Review of a minibinder against bacterial acyl carrier protein

The binder covered a patch of bacterial acyl carrier protein made of helices and their adjoining loops, where a phenylalanine and several aliphatic side chains lay among acidic residues. The binder had 72 residues and faced this surface with two helices.

Target sequence: MPRLKEKKIMREKIISILSELRPEFDFSEPVNFIEEGMLDSFDIVTLVDTLDTEYDIVIDGIDIIPENFDSLDSIVRLLQKNGVNE

Starting binder sequence: SSEEKRFILVRDALELILIFLGMGADVDWLERALDRSEDVAEDMKDSDDEDVKKLFEMMEEVKEKLKEKRNQ

A model of the two together, with the target as the first chain:
């Protein structure tokens, strides 16, 4: 089961989504997106709506906290928590 | 509708700003989101819709709360 390949595909899709949202930033960089000012709370609302639609899920409001959106790894873990498998 | 989608987006953004404010998020970071929310809602500000009027009341409340936090 090529789980690493599927995680790479998910990461690339998330980067594409983030780049459409904020094309002025490079989300492939290993930085904290919140601390670097690359995403604000309006961006998080828009991102959640996009992820819910893209993956046909409903991210629980209790999970909509800055630390769940501060990196690709954090966003991947959030999606996995919501049943997105690869 | 486009207007209905913008209403929901602004409402959700304002609610999230309040949640993040209670968690101690940076006021400057939250004010950027408020500014964007105001821009998105601009063409709705003269609406007769009671839900839209309440949205603008909420927007003003959020603005006041951010000012209060900045002064602490």
């Amino acid at each position: 089961m090529p789980r690493l390949k599927e995680k790479k595909i998910m990461r690339e899709k998330i980067i594409s989504i983030l780049s459409e949202l904020r094309p002025e930033f490079d989300f492939s960089e290993p930085v904290n997106f919140i601390e670097e000012g690359m995403l604000d709370s309006f961006d998080i609302v828009t991102l959640v709506d996009t992820l819910d639609t893209e993956y046909d899920i409903v991210i629980d409001g209790i999970d909509i906290i800055p630390e769940n959106f501060d990196s690709l790894d954090s966003i991947v873990r959030l999606l996995q928590k919501n049943g997105v498998n690869e | 509708s486009s207007e209905e989608k913008r209403f929901i987006l602004v409402r959700d953004a304002l609610e999230l700003i309040l949640i993040f404010l209670g968690m101690g998020a940076d006021v400057d970071w939250l004010e950027r989101a408020l500014d964007r929310s105001e821009d998105v809602a601009e063409d709705m500000k003269d609406s007769d819709d009671e839900d839209v009027k309440k949205l603008f009341e909420m927007m003003e409340e959020v603005k006041e709360k951010l000012k209060e936090k900045r002064n602490q």

Every structure described here, and every gain, loss or tie in binding, was computed rather than measured.

In the starting design, binder L9 and A13 on the first helix and A33, R36, S37 and V40 on the second surrounded target F42. Binder L16, F20 and M23 covered a greasy stretch that included target I44, V45, I64 and I65. Binder W29 lay against target I34, L39, D40, S41 and I44, and binder R36 formed salt bridges with target D40 and D43.

Carrying L9Y+A13T, the binder was predicted to form a far weaker interaction than the starting design. Both original side chains had touched target F42, and L9 also reached target V45. The mutant could not be placed reliably, so crowding by the larger replacements was only a possible explanation.

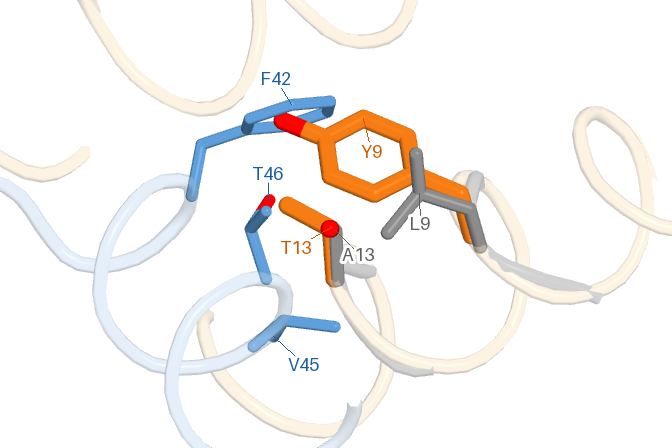
L9Y+A13T laid onto the earlier pose near target F42, V45 and T46, with old side chains gray, new ones orange and target residues blue. In every panel, a dashed line is a polar contact in that particular model; only those that persist from model to model count as bonds in the text.

As a result of W29F+R36N, much of the predicted affinity was lost. Phenylalanine lacks the ring NH that suited binder W29 to its hydrogen bond with the backbone of target L39, and asparagine cannot form salt bridges with target D40 and D43. Either change could have mattered, but there was no dependable complex to inspect.

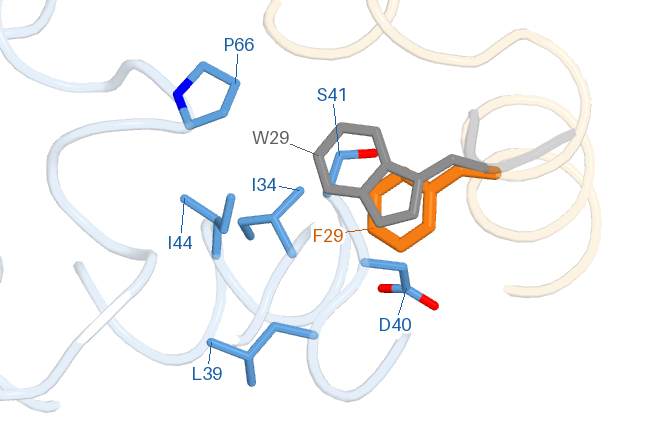
W29F laid onto the earlier pose, among target I34, L39, D40, S41, I44 and P66.

The model estimated that L9I+I17S+R36W greatly diminished binding. Binder I17 had only grazed target S41, whereas L9 and R36 both lay against target F42. The mutant's position on the target was uncertain. Plausibly, tryptophan fitted the acidic surroundings poorly, or serine weakened the binder's own packing.

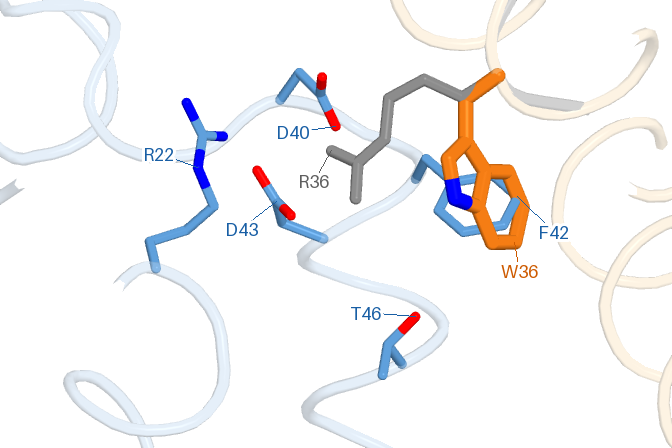
R36W laid onto the earlier pose, near target R22, D40, F42 and D43.

Following L9K+A13G, the binder was expected to hold the target about as tightly as the starting design, which was kept. Binder K9 still met target F42, presumably through its hydrocarbon stem, but no longer reached target V45. Binder G13 left the phenylalanine and only brushed the valine. The original side chains therefore appeared replaceable, at least as a pair.

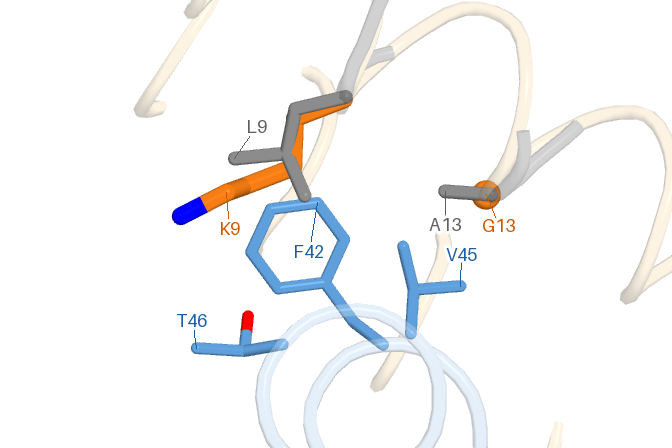
L9K+A13G beside target F42, V45 and T46.

Introduced into the starting design, E4Q+A25Y was a predicted improvement for binding. Binder position 4 made no lasting contact before or after. In the binder's loop, A25 had made none either, but Y25 rested on target P66 and hydrogen bonded to target E67, while binder W29 stopped packing against target L39. Aromatic rings pack well on proline, making the tyrosine the likelier contributor, though it was not tested alone. Both mutations were carried forward.

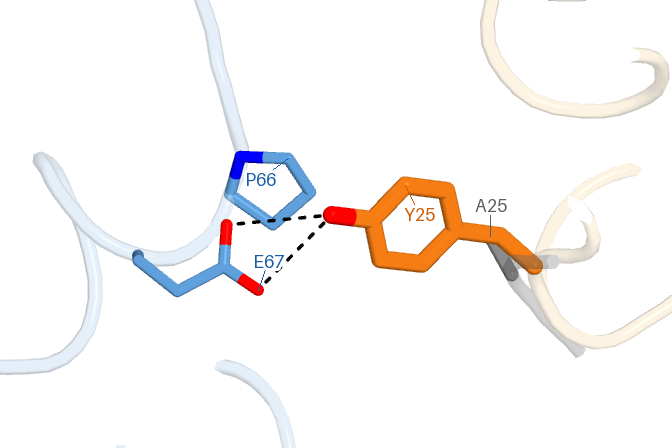
A25Y beside target P66 and E67.

What L9K+R36N+V40I produced was far weaker modelled binding than that of the best design so far. All three original residues had touched target F42, and the mutant had no trustworthy placement. Since L9K had been tolerated in another combination, suspicion fell partly on the short, neutral asparagine, which may not have reached target D40 and D43.

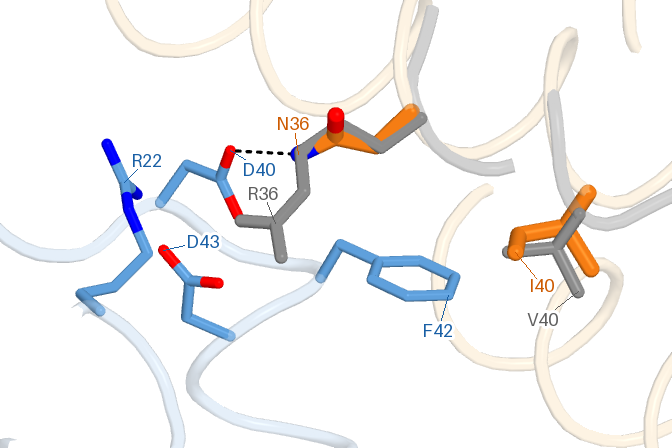
R36N+V40I near target R22, D40, F42 and D43.

With L9I+R36K, the computed interaction was much weaker than that of the best design so far. Binder I9 kept target F42 but lost target V45. Binder K36 reproduced the arginine's salt bridges and packing, along with its proximity to the like charge of target R22. These modest contact changes did not explain so large a drop.

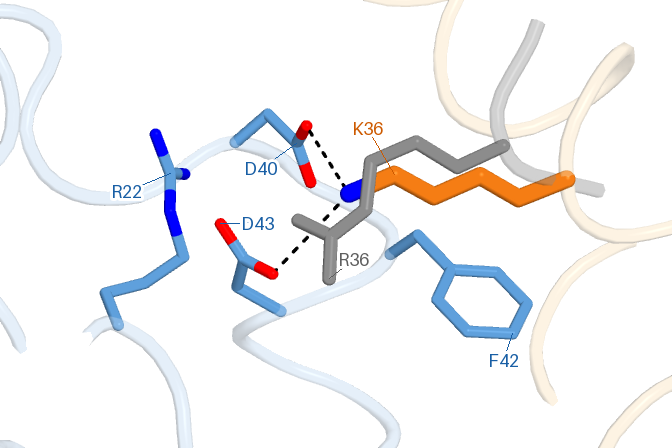
R36K among target R22, D40, F42 and D43.

As a result of F20N+Y25M+A33N, predicted affinity fell sharply. Binder F20 had covered target S41, I65 and P66, and binder Y25 had engaged target P66 and E67, but neither replacement held a contact. Binder N33 only skimmed target F42, where alanine had packed. The binder also shifted, and its W29 lost the backbone hydrogen bond and the contact with target I44. Removing two aromatic rings while enlarging a small interface residue probably unseated it.

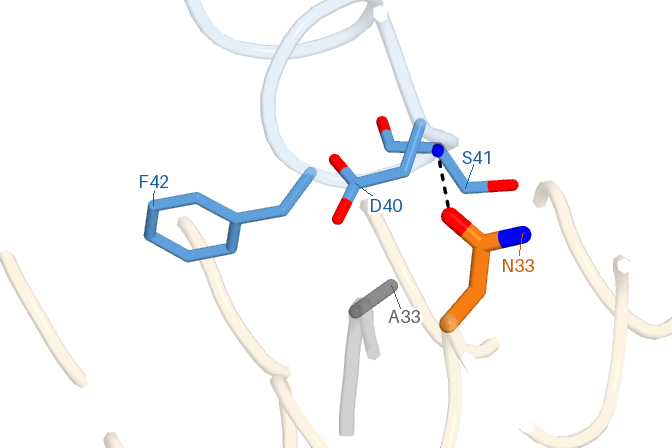
A33N beside target D40, S41 and F42.

By the model's estimate, A13V+L30I+R36D reduced binding severely. Binder V13 added target S41 and V45 to its contacts, while binder I30 lost a marginal touch on that serine. Binder D36 still met target F42, but it replaced the salt bridges with a negative charge near target D40. Repulsion was a reasonable suspect, although contacts also rearranged elsewhere, including loss of the hydrogen bond from binder Y25 to target E67.

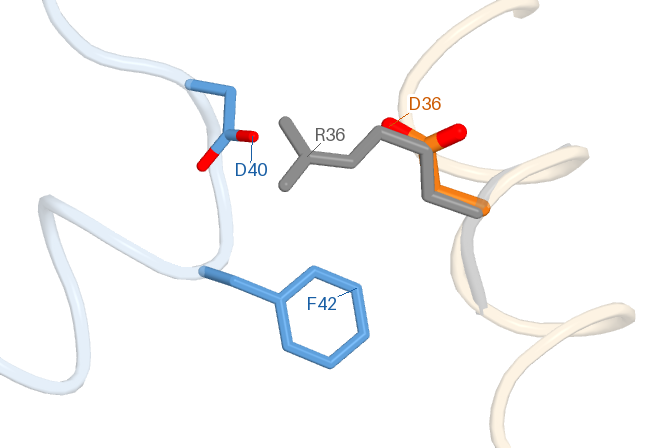
R36D near target D40 and F42, with the old binder laid onto the new pose.

Following D12L+W29F+S37T, the binder was predicted to bind far less tightly. Binder D12 had grazed target V45, S37 had rested on target F42, and W29 had spanned a broad area including target I34, I44 and P66. No reliable pose emerged. This second setback involving W29F suggested that the larger indole mattered, though other mutations accompanied it both times.

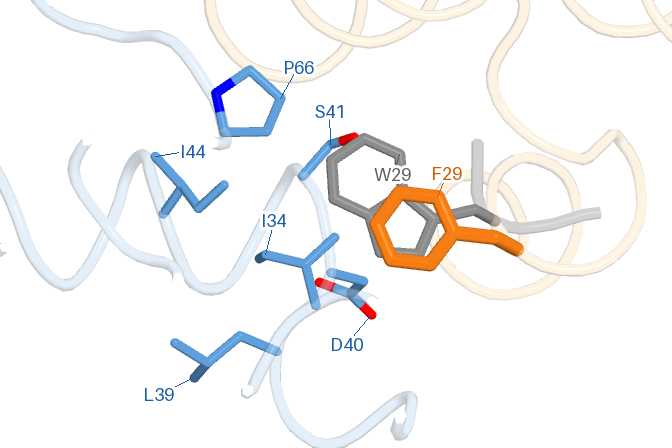
W29F among target I34, L39, D40, S41, I44 and P66.

Introduced into the best design so far, A13R+Y25S+R32H was a large setback for computed binding. The mutant could not be positioned with confidence. Arginine may have been too bulky where alanine had met target F42, and serine was unlikely to replace the ring on target P66. Binder R32 had made only glancing contact with target G37 and D40.

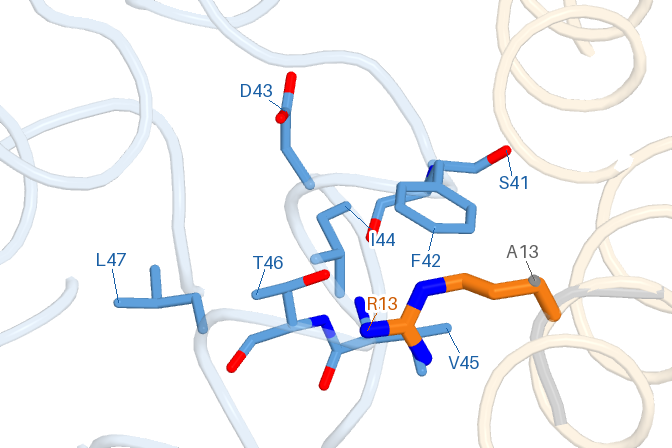
A13R laid onto the earlier pose, beside the target stretch from S41 to L47.

L16A+R36K produced weaker predicted binding. Binder L16 had packed against target I44, V45 and I64, whereas alanine scarcely reached the valine. Binder K36 retained the salt bridges, and binder W29 regained target L39. Lost hydrophobic packing offered a simple explanation, but the lysine, present in an earlier losing mutant too, could not be cleared.

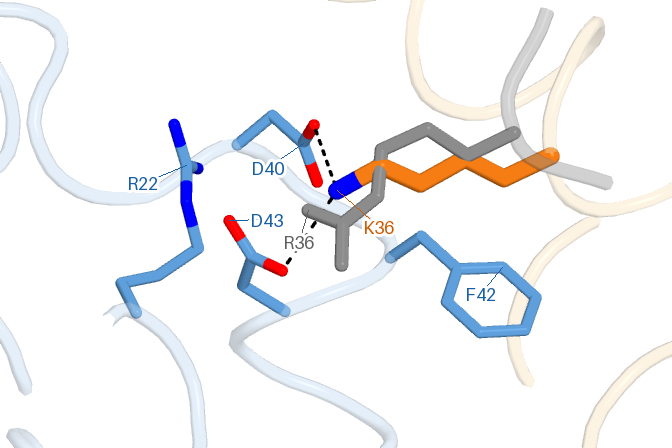
R36K beside target R22, D40, F42 and D43.

Carrying D12K+R36Q, the binder formed a stronger modelled interaction than the best design so far. Binder K12 lay against target V45, which the aspartate had hardly reached. Binder Q36 hydrogen bonded to target D40 and D43 and stayed on target F42, without placing a positive charge near target R22. Binder L9 moved from target F42 and V45 to target D49, and binder L16 lost target I44. Glutamine may have combined neutrality with a reach that asparagine lacked, while lysine at position 12 may have suited the acidic target better than aspartate. Their effects were not separated, and both were carried forward.

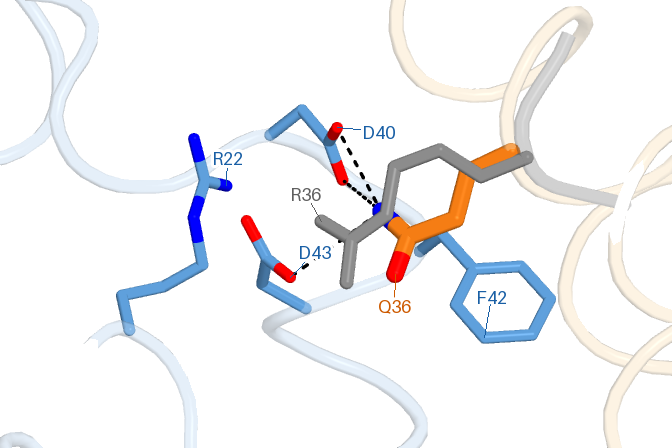
R36Q among target R22, D40, F42 and D43.

As a result of I8R+F20W+V40I, predicted affinity was gained. Binder I8 had made no stable contact, but R8 formed a salt bridge with target D49, as binder K5 lost its own bridge to that residue. Binder W20 kept target S41 and traded packing on target I64, I65 and P66 for a hydrogen bond to the I64 backbone, which a phenylalanine ring cannot donate. Binder I40 met target F42 as valine had. Elsewhere, binder L16 and I19 settled onto target G61, and binder W29 lost its hydrogen bond to target L39. The new polar contacts plausibly helped, though no mutation could be credited alone. All three were kept.

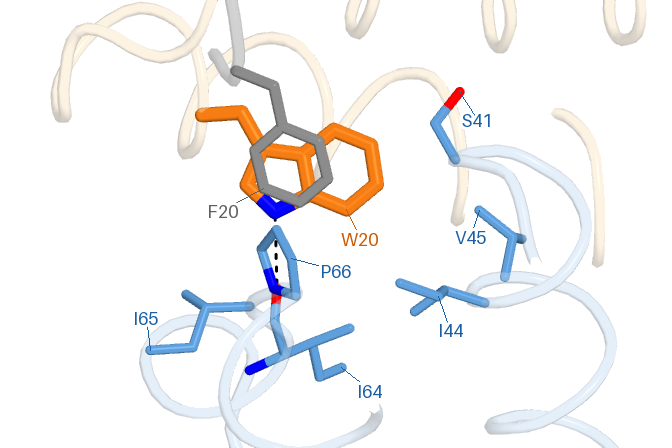
F20W near target S41, I44, V45, I64, I65 and P66.

The model estimated that L9G+I19P weakened binding greatly. Binder L9 had leaned on target D49, whereas glycine only brushed target F42 and V45. Binder P19 lost the contact with target G61, and binder L16, M23 and Y25 lost packing nearby. Glycine and proline both tend to destabilize helices, so the first helix itself may have suffered.

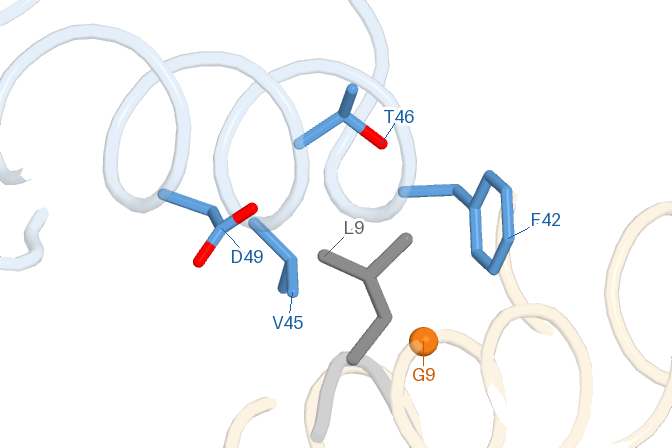
L9G near target F42, V45, T46 and D49.

Following R8H+A33M+S37A, the binder was expected to bind much less tightly than the best design so far. Binder H8 made a hydrogen bond to target D49 in place of the salt bridge. Binder M33 pressed against target S41, where the alanine's backbone had formed a hydrogen bond, and binder W29 lost target I34. Binder position 37 remained marginal to target F42. The lost charge pair and the added bulk were both plausible causes.

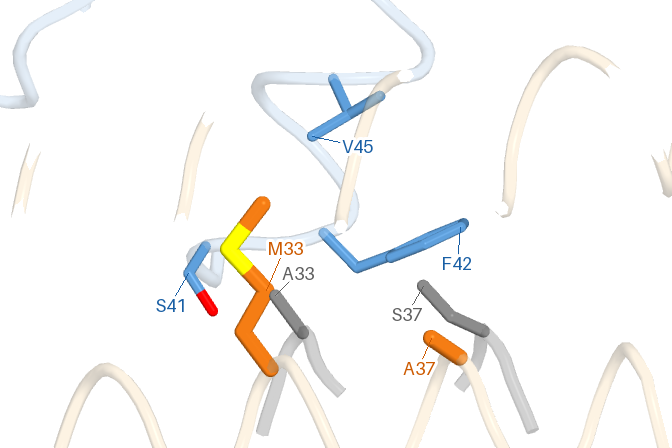
A33M+S37A beside target S41, F42 and V45.

The best design overall carried E4Q+I8R+D12K+F20W+A25Y+R36Q+V40I. It was predicted to bind far better than the starting design, with a confidently modelled interface.

Final binder sequence: SSEQKRFRLVRKALELILIWLGMGYDVDWLERALDQSEDIAEDMKDSDDEDVKKLFEMMEEVKEKLKEKRNQ

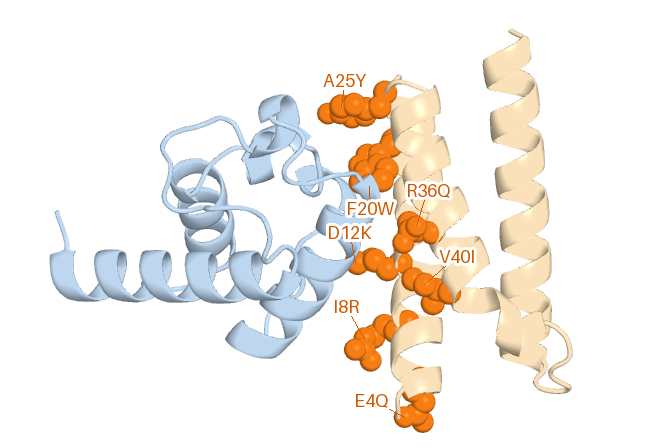
The final complex, with the target pale blue, the binder pale orange and side chains that differ from the start shown as orange spheres.

Taken together, the predictions favored a binder that enclosed target F42 with A13, Q36 and I40 and covered the target's G61 to P66 stretch with hydrophobic L16, I19 and M23. They favored aromatic residues around the binder's loop: W20 bonded to the backbone of target I64, Y25 on target I65 and P66, and W29 spread across target I34, D40, S41, I44 and P66. Positive side chains suited the edges, with binder R8 paired to target D49, R32 paired to target D40 and K12 resting on target V45. At binder position 36, near both acidic and basic target residues, the favored design had neutral glutamine, although only its packing persisted in the final model.

Because every mutant combined changes, the warnings were less certain for any single position. The predictions disfavored combinations that enlarged binder A13 or A33, shrank L16 or W29, removed the rings at 20 and 25, or put glycine at 9 together with proline at 19. They also went against every mutant with asparagine, aspartate, lysine or tryptophan at binder position 36.